The binder covers a largely helical surface of a CsbD-like domain-containing protein from Pseudomonadota. Acidic and amide side chains line a helix there, and beside it lies a short loop with exposed backbone and an isoleucine, near a cluster of aromatic residues and lysines.

Target sequence: MNWNQIEGNWKKFTGKVREKWGDITDDDLDRIAGKRDMLVGHIQEKYGIAQEEAENQVKDWEKSSKIEDWMKSNP

The binder is a nanobody (VHH), which starts as: QVQLQESGGGLVQTGGSLRLSCKASGRTSSIYIVAWSRQAPGKQREFVASIILDYGSTYYSGSVKGRFTVSRDNAKETVYLQMNDLKPEDSAVYYCAAADGPVNVYKLEKYKYWGRGTQVTVSS

Predicted starting complex, target first:
Amino acid sequence: MNWNQIEGNWKKFTGKVREKWGDITDDDLDRIAGKRDMLVGHIQEKYGIAQEEAENQVKDWEKSSKIEDWMKSNP
Amino acid sequence: QVQLQESGGGLVQTGGSLRLSCKASGRTSSIYIVAWSRQAPGKQREFVASIILDYGSTYYSGSVKGRFTVSRDNAKETVYLQMNDLKPEDSAVYYCAAADGPVNVYKLEKYKYWGRGTQVTVSS
């Protein structure tokens, strides 16, 4: 799945991000602005986890059926 | 609707070892992370260790790092705490706790489900 689709549609994904990572705030989402590395960094900080772990969570989130189904429906 | 049950506590001499188990039942497929905590009489509950079940990533308090190991079985139904080189200050009731989504791995207040605890007593 292509992160460029998520970045280009960021406002449509912010609710799904907060559903997964409830400690990420609206202000955080504004700063992230759809950048994958920024999302990873905010997850690291809020959740106390290493970068590799945050990367794995984001990878699994973007491959989840919710996100994949949205991407297939909105090419 | 997750129930947690700790086992494996007991009396052990300084320098000894114990292995605690945390068995989950109910809607266990929803469990994302399990933590161990402990509470000695008159003291606040203290984070010990945690494990993210799907990834196997582990996190430890500074006081137990290098002596304790948290792990899980292949079915992810049981989480273990291997406690080595035990000291009298490790004496406490040990609790396991779980959350059904990502939480800060060190913050016990974020964990939703709690077991009843198992007593560990380390004698001189």

Numbering runs sequentially along each chain, not by an antibody scheme. Every structure and outcome here comes from computation, with no laboratory measurement behind it.

In the starting model, the binder's CDR1 and CDR2 face the helix carrying target Glu53, Asn56, Gln57 and Asp60. CDR3 lies along target Lys46 to Ile49 and reaches Lys20, Trp21 and Asp23. Each design is made from, and compared with, the best so far, called the parent.

What does p.Ile52His do in CDR2? Predicted affinity falls. The parent's Ile52 rests against target Glu53, whereas the histidine design has no reliable pose. A polar ring may be a poor replacement for aliphatic packing here.

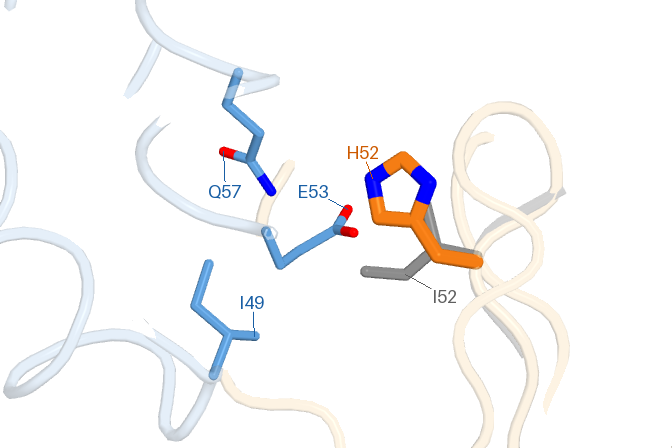
The p.Ile52His design is laid onto the parent's pose, with the old side chain gray, the new one orange, and target Ile49, Glu53 and Gln57 blue. The close-ups each come from a single predicted structure, whose polar contacts are dashed; the text counts only contacts that most of the models share.

How does p.Ser57Thr, in the same loop, fare? Computed binding goes down. Binder Ser57 hydrogen-bonds to target Glu53. Threonine keeps the hydroxyl, so its added methyl group may be the obstacle, though the pose is too uncertain to tell.

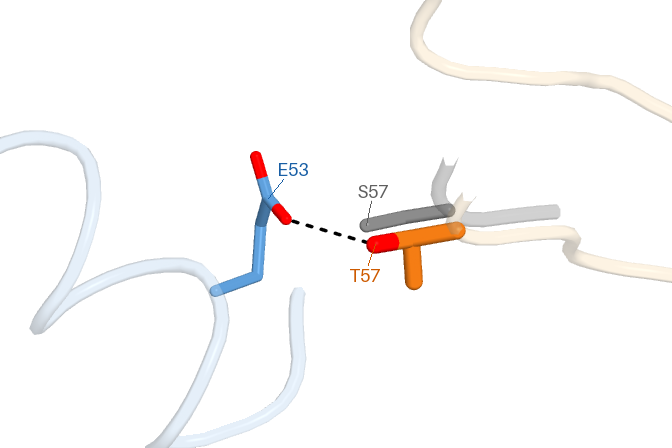
The p.Ser57Thr substitution is shown beside target Glu53.

And with p.Ser57Asp? Predicted affinity drops, and the model settles on no dependable placement. Replacing a hydrogen-bond donor with a carboxylate plausibly removes the bond to target Glu53 and sets like charges side by side.

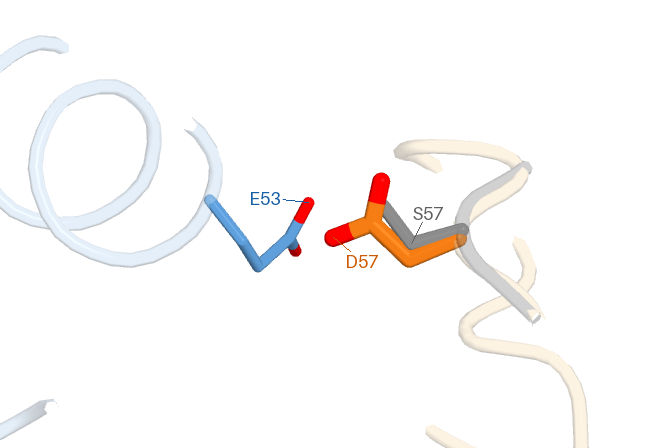
The p.Ser57Asp design is overlaid on the parent's pose near target Glu53.

What follows from p.Tyr59Leu, also in CDR2? Computed binding declines. Binder Tyr59 lies against target Ile49, but leucine's contacts cannot be assigned with confidence. The broad ring perhaps offers a reach that the shorter side chain lacks.

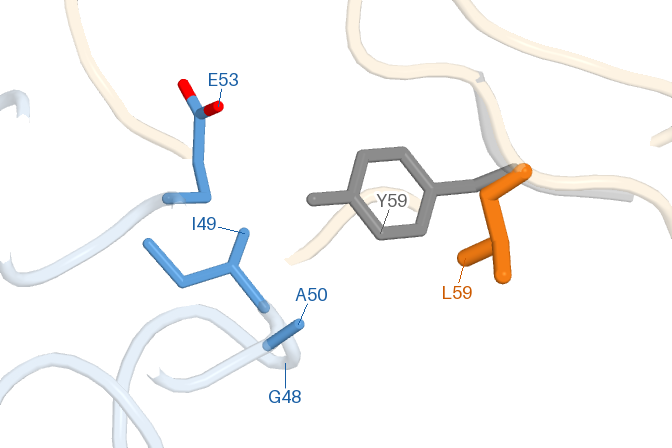
The p.Tyr59Leu design is laid onto the parent's pose by target Gly48, Ile49, Ala50 and Glu53.

In CDR3, what comes of p.Asn104Gly? Predicted affinity falls, so the starting design remains the parent. Binder Asn104 hydrogen-bonds to the backbone of target Lys46 and leans on Tyr47. The glycine design is not reliably placed, possibly because it lacks that side chain and has a looser loop.

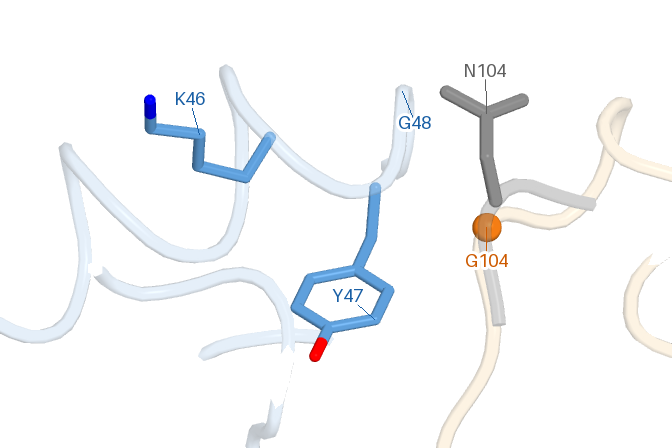
The p.Asn104Gly site appears with target Lys46, Tyr47 and Gly48.

What happens with p.Asp54Lys/p.Tyr106Arg, spanning CDR2 and CDR3? Computed binding goes up, and this design becomes the parent. Binder Asp54 has no lasting contact, while Lys54 forms a salt bridge with target Asp60. Binder Tyr106 sits against target Gly48, while Arg106 hydrogen-bonds to that residue's backbone. Both make chemical sense, since a carboxylate welcomes a cation and exposed backbone can accept a hydrogen bond, but neither substitution can be credited alone.

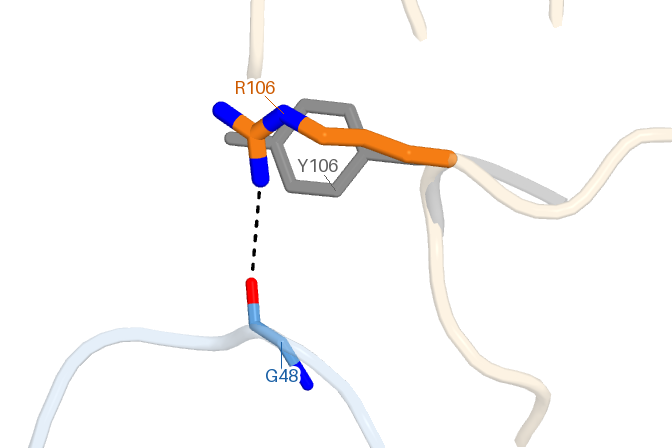
The p.Tyr106Arg substitution is drawn next to target Gly48.

How does this parent respond to p.Asn104Thr? Its predicted affinity falls. Like asparagine, threonine bonds to the backbone of target Lys46 and touches Tyr47, and it adds a hydrogen bond to target Asp23. The contacts do not explain the loss, and an extra bond evidently guarantees nothing.

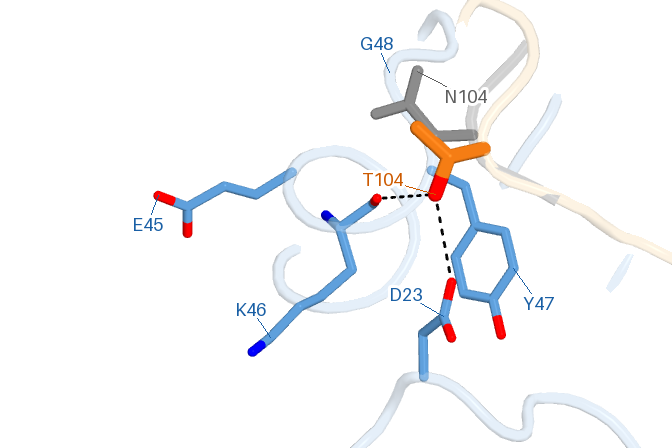
Target Asp23, Glu45, Lys46, Tyr47 and Gly48 are shown around p.Asn104Thr.

What about p.Asn104Leu? Computed binding goes down sharply, and no trustworthy pose emerges. Leucine is close to asparagine in size, but its side chain cannot bond to the backbone of target Lys46, which suggests that filling the space is not enough.

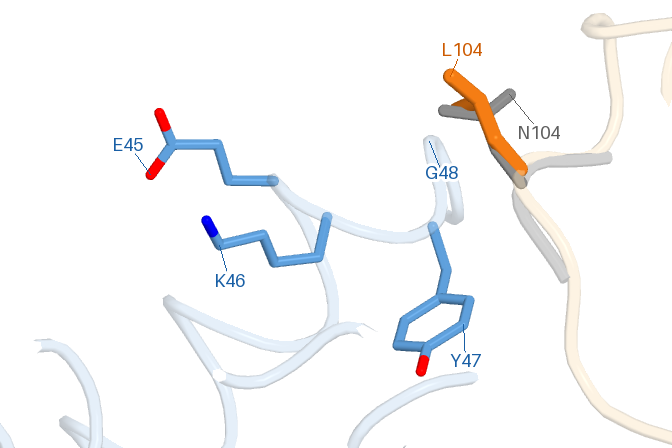
The p.Asn104Leu substitution appears beside target Glu45, Lys46, Tyr47 and Gly48.

Back in CDR2, where does p.Ile52Lys lead? To a large fall in predicted affinity. Lysine might be expected to pair with target Glu53, which isoleucine rests on, yet the model cannot place this design firmly. The position seems to favor nonpolar packing over a complementary charge.

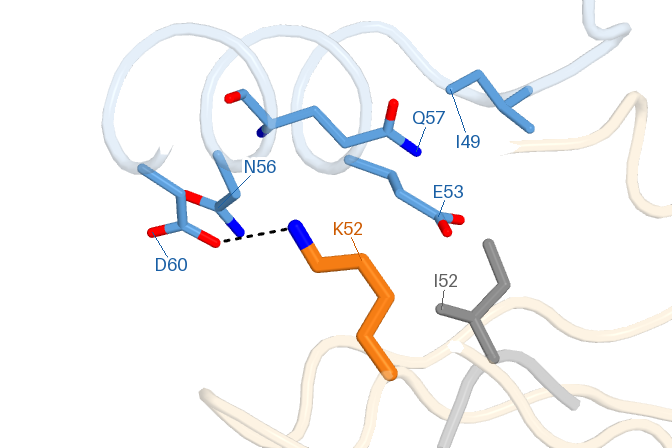
The p.Ile52Lys substitution is shown with target Ile49, Glu53, Asn56, Gln57 and Asp60.

What is the effect of p.Asn104Tyr? Computed binding goes down. The ring lies against target Lys46, Tyr47 and Gly48, but asparagine's hydrogen bond to the Lys46 backbone is gone. Taken with glycine, threonine and leucine, this suggests a site suited to both the shape and the polarity of asparagine.

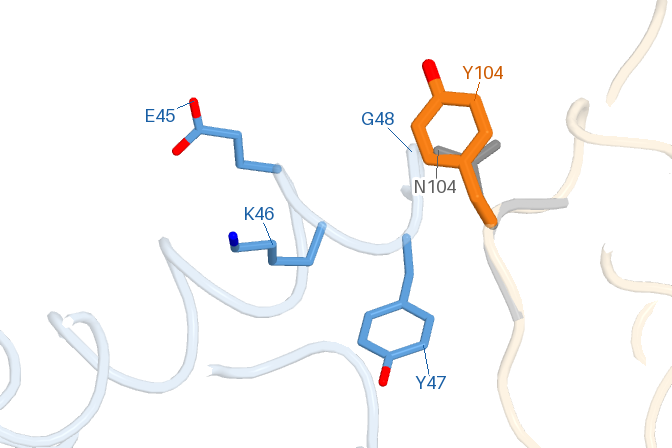
Target Glu45, Lys46, Tyr47 and Gly48 are drawn with p.Asn104Tyr.

How does p.Ile52Leu compare with the parent? Predicted affinity rises, and the substitution is carried forward. Leucine meets target Glu53 just as isoleucine does, but its neighbors adjust: binder Ser57 now packs against Glu53, and binder Tyr55 stops doing so. Moving the side chain's branch farther from the backbone may let CDR2 settle better on the helix.

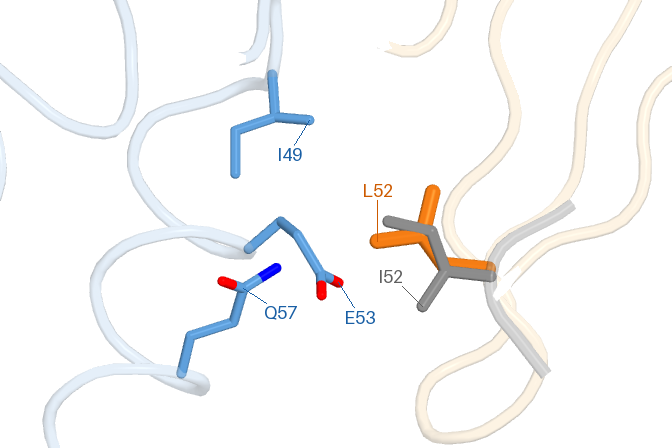
The p.Ile52Leu substitution is shown near target Ile49, Glu53 and Gln57.

What does p.Leu52Ile/p.Arg106Asn bring? Computed binding drops steeply. Binder Ile52 still touches target Glu53, but Asn106 has no steady partner, so arginine's bond to the target Gly48 backbone is lost. Binder Ser57 gives up its packing on Glu53, while Tyr55 gains packing on target Glu53 and Gln57. Asparagine may be too short to reach, although the design also undoes a favorable substitution, so the loss cannot be assigned wholly to either.

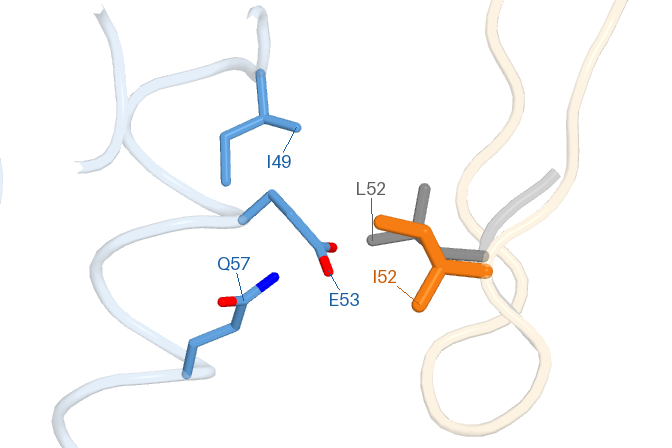
The p.Leu52Ile substitution is shown near target Ile49, Glu53 and Gln57.

And p.Tyr55Asn/p.Lys110Pro, in CDR2 and CDR3? Predicted affinity falls a long way, with no reliable pose to inspect. In the parent, Tyr55 lies against target Asn56 and Asp60 and hydrogen-bonds to the latter, while Lys110 forms a salt bridge with target Asp23. Asparagine has less reach, and proline removes the charge and constrains the backbone; either or both could be responsible.

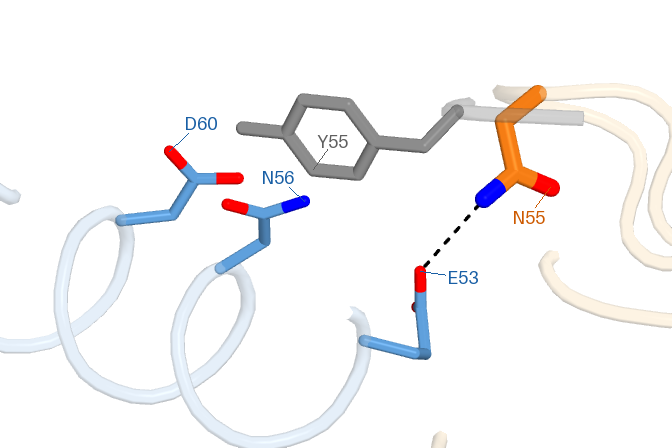
Target Glu53, Asn56 and Asp60 accompany p.Tyr55Asn.

Within CDR2, how does p.Leu52Tyr/p.Tyr55Ile turn out? Computed binding goes down. Binder Tyr52 touches target Ile49 as well as Glu53, and Ile55 lies against target Glu52, Glu53 and Asn56 but makes no bond to Asp60. Binder Tyr32, Lys54 and Pro102 also gain packing, on target Gln57, Asp60 and Lys20 respectively. The lost hydrogen bond, or the bulk at position 52, may outweigh these additions.

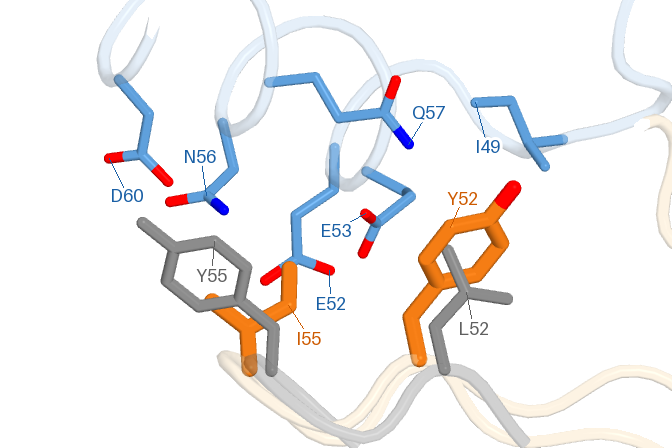
The p.Leu52Tyr/p.Tyr55Ile pair is drawn with target Ile49, Glu52, Glu53, Asn56, Gln57 and Asp60.

What results from p.Tyr55His? Predicted affinity rises, making this the parent. Histidine keeps the contact with target Asn56 and the hydrogen bond to Asp60. Packing on Asp60 passes from binder residue 55 to Lys54, and binder Tyr32 gains packing on target Gln57. A smaller ring that can still hydrogen-bond may leave its neighbors more room to approach the helix.

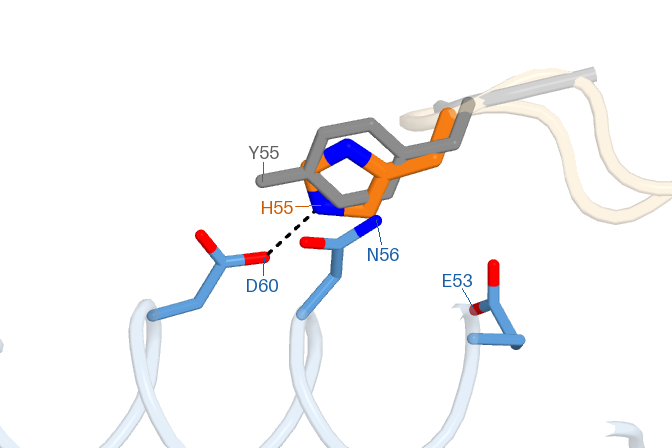
The p.Tyr55His substitution appears with target Glu53, Asn56 and Asp60.

What does p.Tyr32Gly/p.Tyr59Gly do, in CDR1 and CDR2? Computed binding goes down by a wide margin. The parent's Tyr32 bonds to and rests on target Gln57, while its Tyr59 covers target Ile49 and bonds to the Ala50 backbone. Neither glycine holds a contact, and the hydrogen bonds from binder Ser57 to target Glu53 and binder Arg106 to target Gly48 also disappear. One or both rings probably help seat the wider interface.

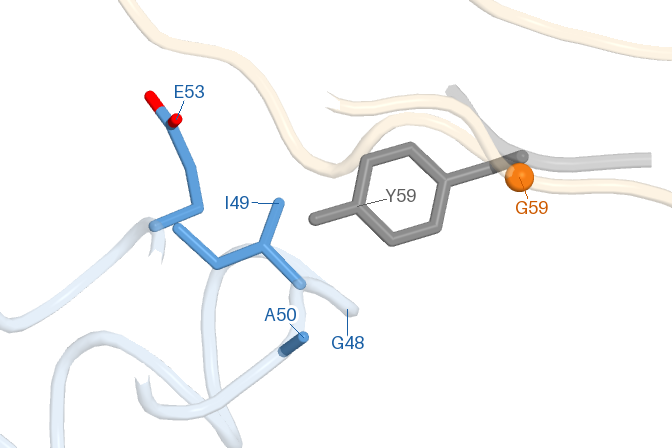
The p.Tyr59Gly site is shown with target Gly48, Ile49, Ala50 and Glu53.

The best design overall is p.Ile52Leu/p.Asp54Lys/p.Tyr55His/p.Tyr106Arg, with predicted affinity far above the start and a confidently modelled interface.

Its sequence is: QVQLQESGGGLVQTGGSLRLSCKASGRTSSIYIVAWSRQAPGKQREFVASILLKHGSTYYSGSVKGRFTVSRDNAKETVYLQMNDLKPEDSAVYYCAAADGPVNVRKLEKYKYWGRGTQVTVSS

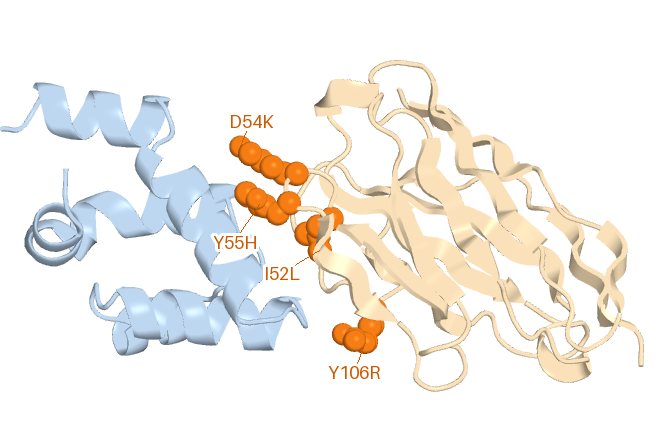
The whole final complex shows the target in pale blue, the binder in pale orange, and side chains that differ from the start as orange spheres.

What, then, does this target want from a binder? Along the acidic helix, the predictions favor aliphatic Leu52 and the small hydroxyl of Ser57 against target Glu53, with a compact hydrogen-bonding ring, His55, at target Asp60. They favor the long cations Lys54 and Arg106 as a pair, facing target Asp60 and the Gly48 backbone. They also favor keeping binder Tyr59 on target Ile49 and the amide of Asn104 at the target Lys46 backbone.

Binder Tyr32 and Lys110 supply a phenol for target Gln57 and a charge for target Asp23, though neither is tested alone. Binder Pro102, against target Lys20, Trp21 and Tyr47, and Val105, paired backbone to backbone with Tyr47, are never varied. The predictions disfavor histidine or lysine at binder position 52, threonine or aspartate at 57, leucine at 59, every tested replacement of Asn104, and stripping the rings from 32 and 59 together.